The starting design is an antibody Fv that sits with both of its chains against a YruB-family glutaredoxin-like protein from Bacillota.

Target sequence: MENITVYTSTSCHYCHLLKDYLKEKNVAFDERNIDTDSDARAFLIKNRIMGVPAMYVGEQQIVGFDKEKIDEVLGL

Starting design: VH: EVQLQQSGAELVKPGASVKISCKASGYTLKVTPVNWVKQSRGKSLEWIGYIDDYDGETNYNQRFKGKATLTVDKSSSTAYIQLNSLTSEDSAVYYCARPYGSSDDFMIYWGQGTSVTVSS VL: DIVMTQTTSSLSASLGDRVTISCRASQDILLSLNWYQQKPDGTVKLLLYYAFISLSGVPSRFSGSGSGTDYSLTISNLEPEDIATYYCQQSRGDSITFGGGTKLEIK

Predicted starting complex, target first:
């Protein structure tokens, strides 16, 4: 299983939806909140990420709560 | 590419209601919030709120609670704003706007705007 | 709400000039600042997000700077199509707020 990292912010509605969805599906993930983690914020800028939530499954990136893409990548 | 098409200009009387539509088309018709923005003549952009087409949740700027009602029709990929109890202060251009994906941060796709004129 | 202030409401410059548009937040917004261009016909476009990052297709003469509460948009080598009003917008708070706008005219 590839490691899963989710970049979030505190006031982000879709970040909560994504986290709830992953928990419902029993998918483990690491959360990196750009409001409290300056290295996560720097990573977002360096990689030109177009918003949060941003989910990484190994090298694959999913920006936003794209349920269809998440299901495909995770085999759900 | 995502395109947002808004309904046409409205000329209405004080006290009436108006409903503006915003129809989405293009490759990324996924879970995305539809934001609404007001711009009075010669003034700045003012965020009204958004509606999420995944679970129907709304987030309103407190200043627009009671004035604006946001709805969505997923079957037609159309979002709506209804403005109630119109006064001259509601005269403005209203924009719908959407982010790249399911994100609350900023808006990449903008509708053309709908002019609402409230005349006594 | 986080108040966004653009103290310069209107700015006049010549073709080829370098201009800087300032934006101040009422509290630290942790680089959650975006810049929009509104053309005279009303068309709105995102230029920069997260203070520094240009959207694809935005000319390299547009650049962003700043941190904390103070941010700037710099336009180098002004061209006629840069006639527009420029708005900053923050997304750290629960509500999105915009600055008052800076209208750029080319003399």

Every structure and binding change here is computed, with nothing measured at the bench. Residues are numbered sequentially along each chain, not by an antibody scheme.

The heavy chain's first two binding loops, CDR-H1 and CDR-H2, gather around target His13 and Tyr14, on a helix, and reach target Phe65 and Glu68. CDR-H3 lies along the target loops that carry Met50, Gly51, Val52 and Phe65, hydrogen bonding to their backbone. The light chain covers the target helix bearing Arg41, Leu44 and Ile45, along with nearby Asp35 and Arg48. Each new design is compared with the baseline, meaning the best design so far.

The first design swaps heavy-chain Ser103 to Phe and light-chain Leu30 to Ala. The serine, in CDR-H3, hydrogen bonds to the backbone of target Val52, while the leucine, in CDR-L1, rests on target Asp35 and Arg41. The predicted effect is strongly negative. No reliable bound arrangement emerges, so crowding by the ring and lost leucine packing are only guesses.

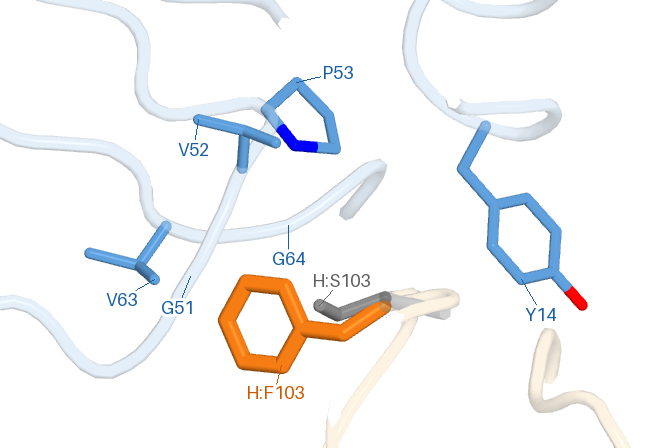
Heavy-chain Ser103 to Phe near target Tyr14, Gly51 and Val52, with the old side chain gray, the new one orange and target residues blue. Each close-up shows one of several predicted models, with close polar atoms joined by dashes; the text goes by what most predictions agree on, which may be fewer bonds.

Next come heavy-chain Tyr54 to Ile and Asp104 to Ile. The CDR-H2 tyrosine touches target Phe65, and the CDR-H3 aspartate meets target Tyr14 and hydrogen bonds to the His13 backbone. Together they are expected to hurt binding. Heavy-chain Ile54 reaches target Tyr14 and Phe65, but Ile104 finds no lasting partner, and heavy-chain Asp52 and Ser103 lose hydrogen bonds too. The missing polar contacts may explain the cost.

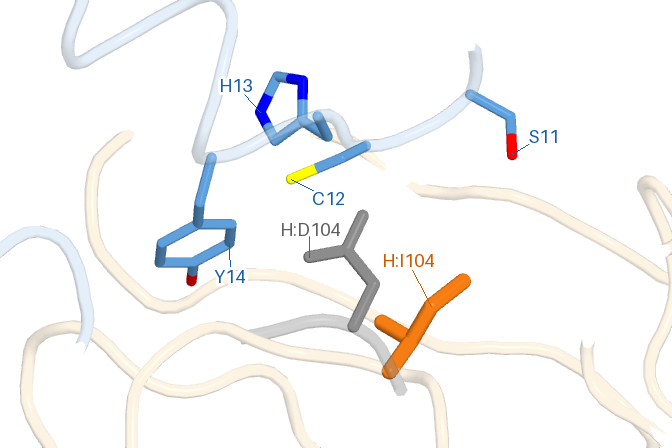
Heavy-chain Asp104 to Ile beside target Cys12, His13 and Tyr14.

Heavy-chain Glu57 to Tyr changes a CDR-H2 residue that leans on target His13. This swap is predicted to boost binding and joins the baseline. The tyrosine keeps that contact, while heavy-chain Tyr50 leaves the histidine and heavy-chain Tyr54 gains target Leu17. A flat aromatic ring plausibly suits the histidine better than a flexible acid does.

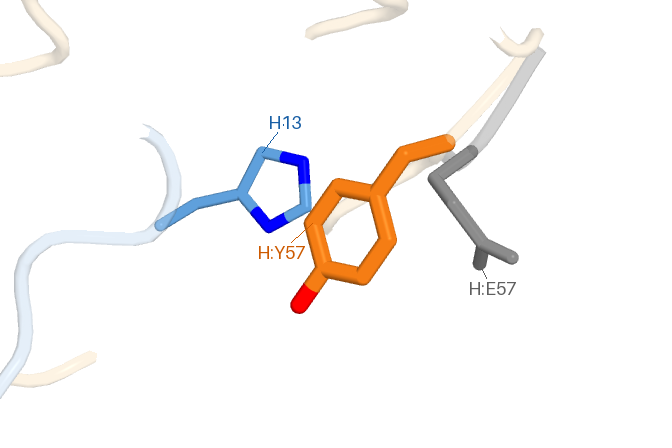
Heavy-chain Glu57 to Tyr beside target His13.

In CDR-H3, heavy-chain Asp105 to Phe replaces a residue that now only grazes target Gly51 and Val52. Predicted binding is about the same, and the swap is not kept. The ring settles on both residues and target Ile34, but light-chain contacts with target Arg41, Ile45 and Gly51 slip away, perhaps cancelling the gain.

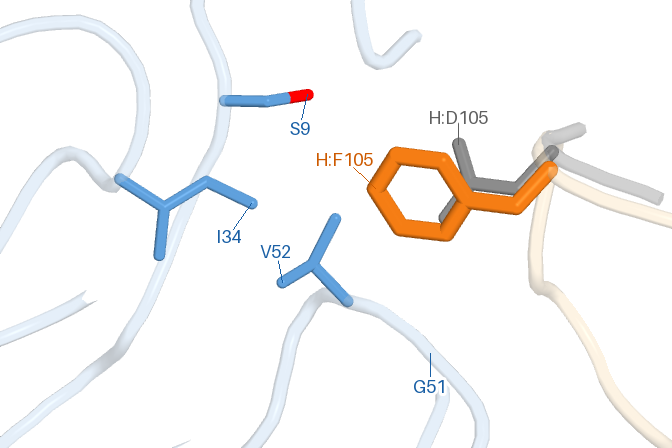
Heavy-chain Asp105 to Phe near target Ile34, Gly51 and Val52.

Light-chain Leu30 to Trp enlarges the side chain lying against target Asp35 and Arg41. The change is computed to be unfavorable. Tryptophan keeps both partners, adds target Thr36 and Ser38, and hydrogen bonds through its backbone to Arg41, while light-chain Arg92 gains a salt bridge to target Asp35. These richer contacts do not explain the result.

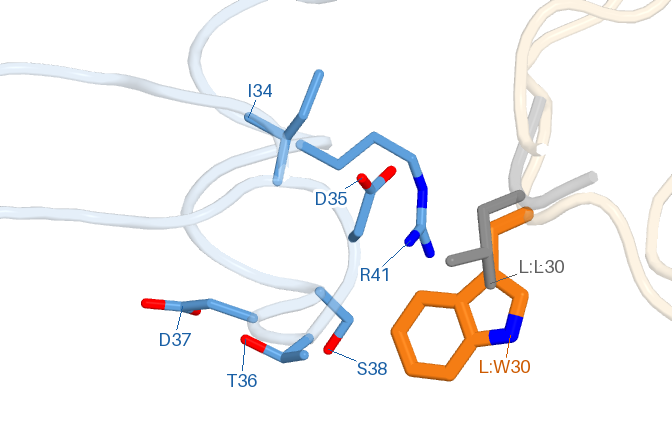
Light-chain Leu30 to Trp among target Asp35, Thr36, Ser38 and Arg41.

Another design pairs heavy-chain Asp104 to Tyr with light-chain Tyr49 to Phe. The aspartate hydrogen bonds to the backbone of target His13. The framework tyrosine does likewise with target Arg48 and also touches Met50. The pair is predicted to diminish binding. Light-chain Phe49 lies against target Arg48 and Met50, but heavy-chain Tyr104 has no stable contact. Both hydrogen bonds are gone, and either loss could matter.

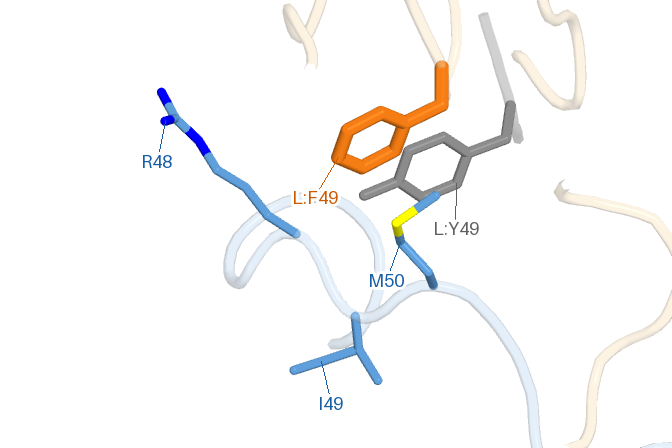
Light-chain Tyr49 to Phe beside target Arg48, Ile49 and Met50.

Heavy-chain Asp52 to Leu alters a CDR-H2 residue that both touches and hydrogen bonds to target Tyr14. The predicted effect is negative. Leucine contacts target His13 and Tyr14, but its side chain cannot hydrogen bond, and heavy-chain Asp104 also loses its bond to the target backbone. This spot probably prefers a polar group to extra hydrophobic surface.

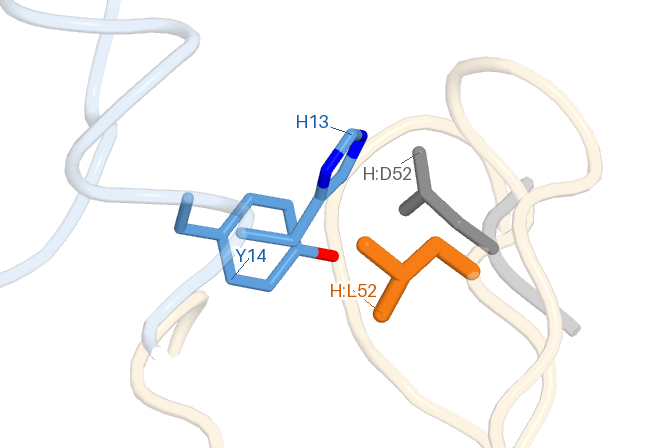
Heavy-chain Asp52 to Leu next to target His13 and Tyr14.

Heavy-chain Tyr57 to Gly and Ser102 to Leu arrive together. The tyrosine covers target His13, while the CDR-H3 serine nestles among target Tyr14, Gly64 and Phe65, hydrogen bonding to the Phe65 backbone. This design is expected to hurt binding badly. Glycine loses hold of the histidine, and leucine keeps target Tyr14 and Phe65 but gives up Gly64 and the hydrogen bond. Either swap, or both, may be responsible.

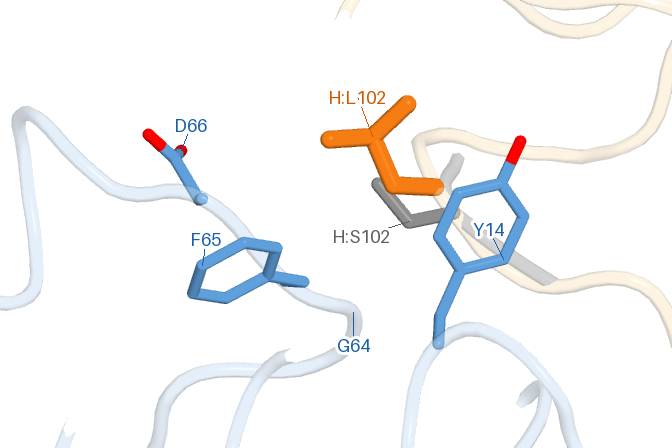
Heavy-chain Ser102 to Leu among target Tyr14, Gly64 and Phe65.

In CDR-H1, heavy-chain Pro33 to Tyr replaces a compact ring resting on target Tyr14. The swap is computed to be unfavorable. The new tyrosine touches target His13 and Tyr14 and hydrogen bonds to the latter's backbone, but heavy-chain Asp104 loses its bond to target His13. Contacts alone give no clear answer, though proline's rigidity may help shape the loop.

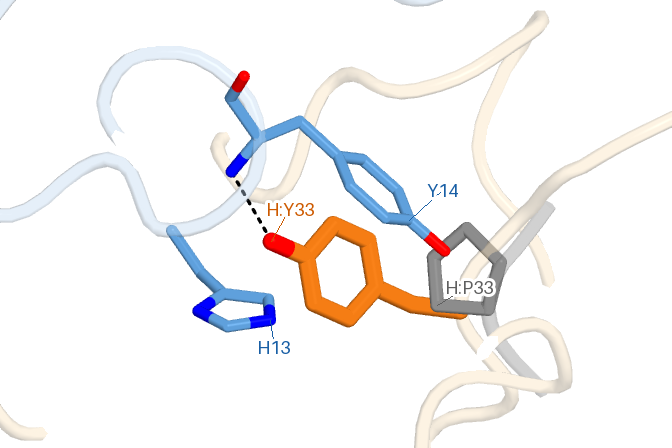
Heavy-chain Pro33 to Tyr beside target His13 and Tyr14.

Heavy-chain Ser103 to Gly removes a side chain that, in this baseline, merely brushes target Tyr14, Met50, Gly51 and Val52. It is predicted to diminish binding sharply. Glycine also makes only faint contact, while heavy-chain Ser102 stops packing against target Phe65 and heavy-chain Asp104 loses its hydrogen bond. Added flexibility may unsettle the neighboring parts of CDR-H3.

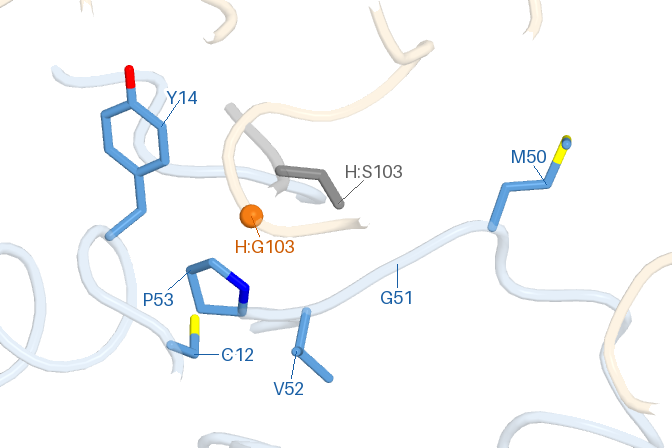
Heavy-chain Ser103 to Gly near target Tyr14, Val52 and Pro53.

Heavy-chain Tyr54 to Pro takes away the aromatic ring lying on target Leu17 and Phe65. Here the predicted effect is negative. Proline makes no lasting contact, and heavy-chain Val31 parts from target Tyr14. Uncovering this hydrophobic patch is a likely cost, and proline may also distort CDR-H2.

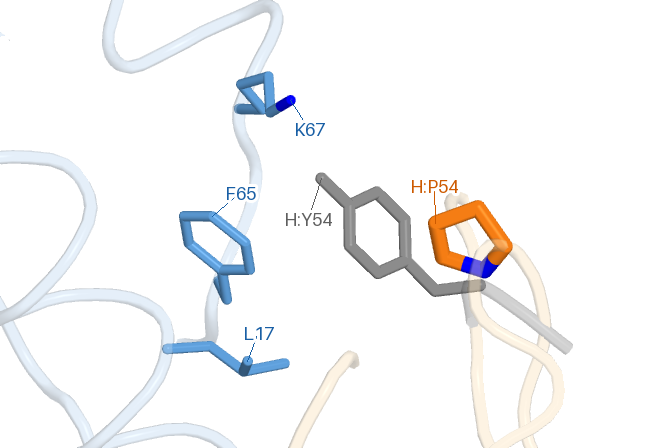
Heavy-chain Tyr54 to Pro near target Leu17, Phe65 and Lys67.

Heavy-chain Ser103 to Val revisits the serine that skims target Tyr14 and the Met50 loop. The computed effect is neutral, so serine stays. Valine fits against target Gly51 and Val52, while other contacts with that loop are traded among binder residues. The position seems to tolerate a small side chain, whether polar or not.

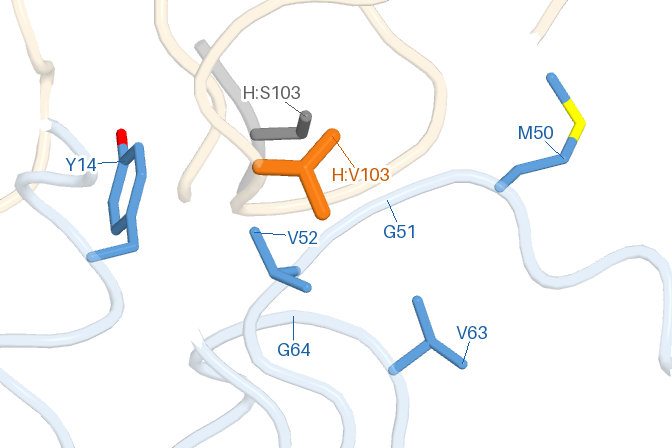
Heavy-chain Ser103 to Val beside target Met50, Gly51 and Val52.

Light-chain Leu55 to Met lengthens a CDR-L2 residue just within reach of target Met50. Predicted binding hardly moves, and the baseline stands. The new methionine and heavy-chain Ile108 both engage target Met50, while light-chain Leu31 loses target Arg41. More packing around an already covered residue apparently adds little.

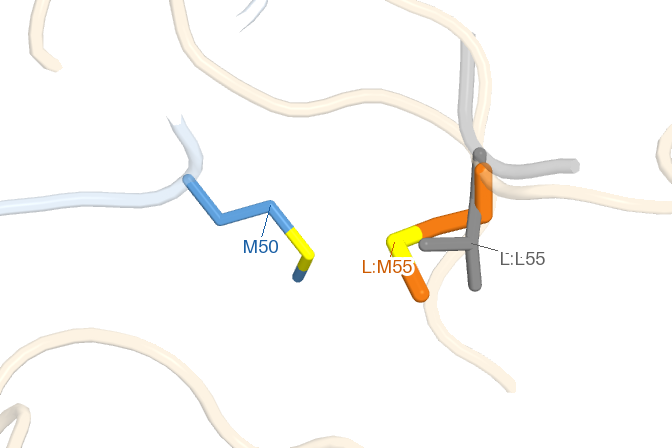
Light-chain Leu55 to Met next to target Met50.

The next design combines heavy-chain Val31 to Tyr with light-chain Ser32 to Arg. The CDR-H1 valine touches target Tyr14 and Phe65, whereas the CDR-L1 serine has no regular partner. The pair is expected to help, and both swaps enter the baseline. Tyrosine spans target Tyr14, Leu17 and Phe65, taking over the latter two from heavy-chain Tyr54. Arginine reaches target Ile34 and forms a salt bridge with Asp35. Broader packing and charge pairing are both plausible causes, but neither is tested alone.

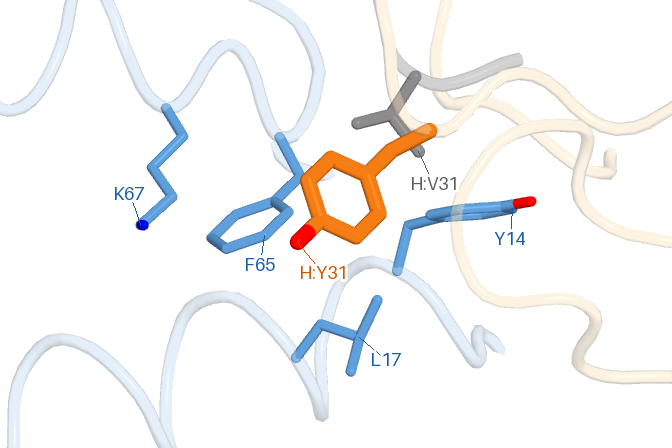
Heavy-chain Val31 to Tyr among target Tyr14, Leu17 and Phe65.

Heavy-chain Tyr57 to Thr puts a short, branched side chain in place of the ring on target His13. This is predicted to diminish binding. Threonine still touches the histidine, and heavy-chain Asp104 replaces heavy-chain Tyr50 against target Tyr14. As with the original glutamate, simply reaching the histidine seems less useful than offering it a broad face.

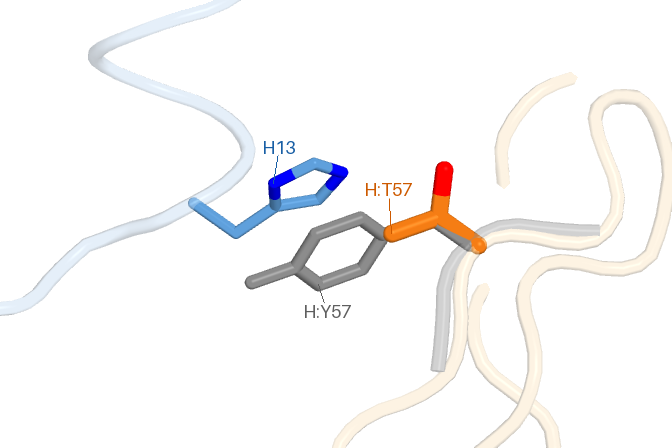
Heavy-chain Tyr57 to Thr beside target His13.

Heavy-chain Asp52 to Ser trims the residue that sits against target Tyr14 and hydrogen bonds to it. The predicted effect is positive, making this the new baseline. Serine preserves both interactions, heavy-chain Asp53 adds its own hydrogen bond to target Tyr14, and heavy-chain Tyr31 reaches target Asp66 and bonds to Glu68. A smaller, uncharged polar group may let the surrounding loops settle more snugly.

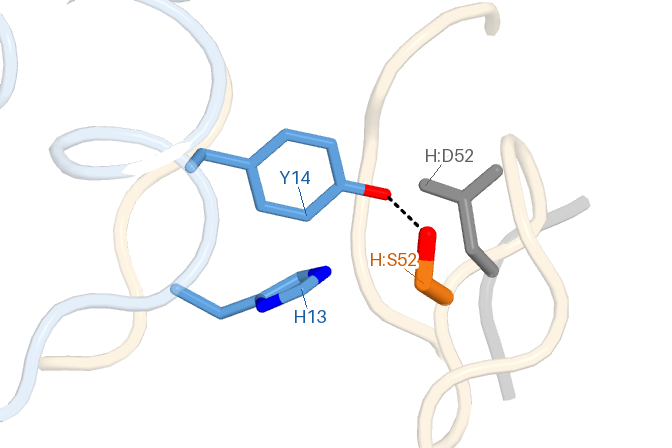
Heavy-chain Asp52 to Ser next to target His13 and Tyr14.

Heavy-chain Asp55 to Trp and Tyr57 to Phe change two CDR-H2 partners of target His13, which the aspartate hydrogen bonds to and the tyrosine covers. The combination is computed to be highly unfavorable. Tryptophan spreads over target Tyr14, Leu17, Phe65 and Lys67, and phenylalanine over target His13, Tyr14 and Leu17. Heavy-chain Tyr31 loses target Tyr14 and Phe65, and the hydrogen bonds from heavy-chain positions 53 and 55 disappear. Although CDR-H3 gains bonds, the new rings may be competing for surface that was already well occupied.

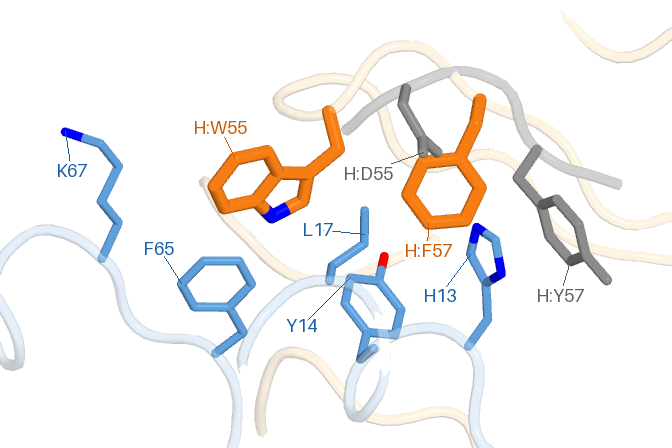
Heavy-chain Asp55 to Trp and Tyr57 to Phe around target His13, Tyr14, Leu17 and Phe65.

Heavy-chain Ser52 to Tyr exchanges the small hydrogen-bonding partner of target Tyr14 for a large one. The swap is expected to hurt. The ring touches target His13 and Tyr14, but neither it nor heavy-chain Asp53 hydrogen bonds to target Tyr14. Its hydroxyl probably sits too far out to stand in for serine's.

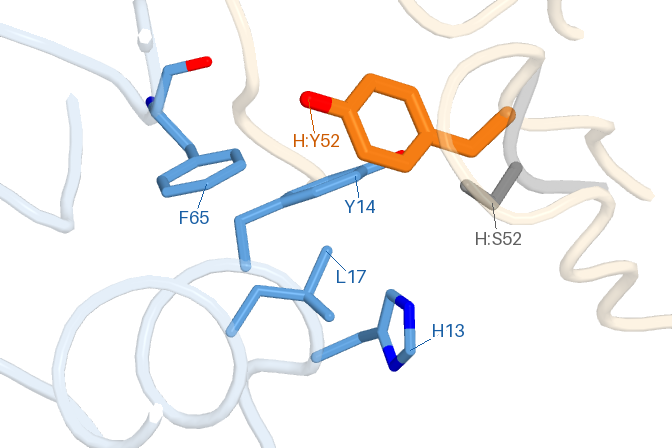
Heavy-chain Ser52 to Tyr near target His13, Tyr14 and Leu17.

The best design overall carries heavy-chain Val31 to Tyr, Asp52 to Ser and Glu57 to Tyr, plus light-chain Ser32 to Arg. It is predicted to bind far better than the starting design, with a confidently modelled interface.

Final design: VH: EVQLQQSGAELVKPGASVKISCKASGYTLKYTPVNWVKQSRGKSLEWIGYISDYDGYTNYNQRFKGKATLTVDKSSSTAYIQLNSLTSEDSAVYYCARPYGSSDDFMIYWGQGTSVTVSS VL: DIVMTQTTSSLSASLGDRVTISCRASQDILLRLNWYQQKPDGTVKLLLYYAFISLSGVPSRFSGSGSGTDYSLTISNLEPEDIATYYCQQSRGDSITFGGGTKLEIK

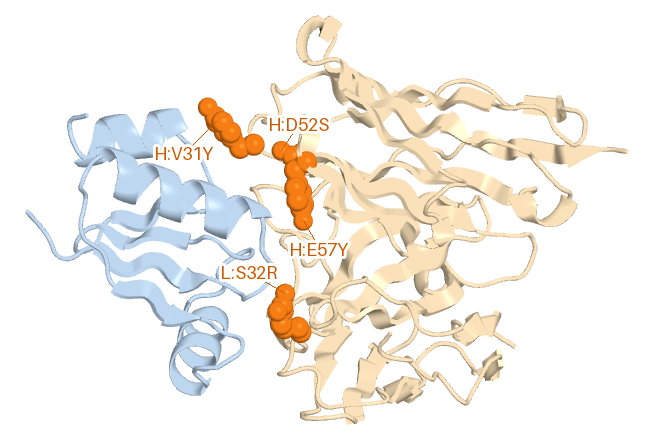
The whole final complex, with the target pale blue, the binder pale orange and side chains that differ from the start shown as orange spheres.

For this target, the predictions favor a binder that surrounds target His13 and Tyr14 with well-placed rings and compact polar groups. On the heavy chain, that means tyrosine at 57 against the histidine, a small hydrogen-bonding residue at 52, and retaining Pro33 and Tyr54. Heavy-chain Tyr31 over target Tyr14 and Phe65 and light-chain Arg32 opposite target Asp35 are favored as a pair. In CDR-H3, heavy-chain position 103 does best with a small side chain such as serine or valine. The hydrogen bonds from heavy-chain Ser102 and light-chain Tyr49 to the target backbone also look worth keeping, as do heavy-chain Asp55 and Asp104, though that evidence comes only from paired swaps.

The predictions argue against glycine at heavy-chain 103, leucine or tyrosine at heavy-chain 52, and tryptophan in place of light-chain Leu30. Extra packing along the target's Met50 loop brings no computed gain, and added bulk around target Tyr14 tends to be unfavorable when it costs existing hydrogen bonds.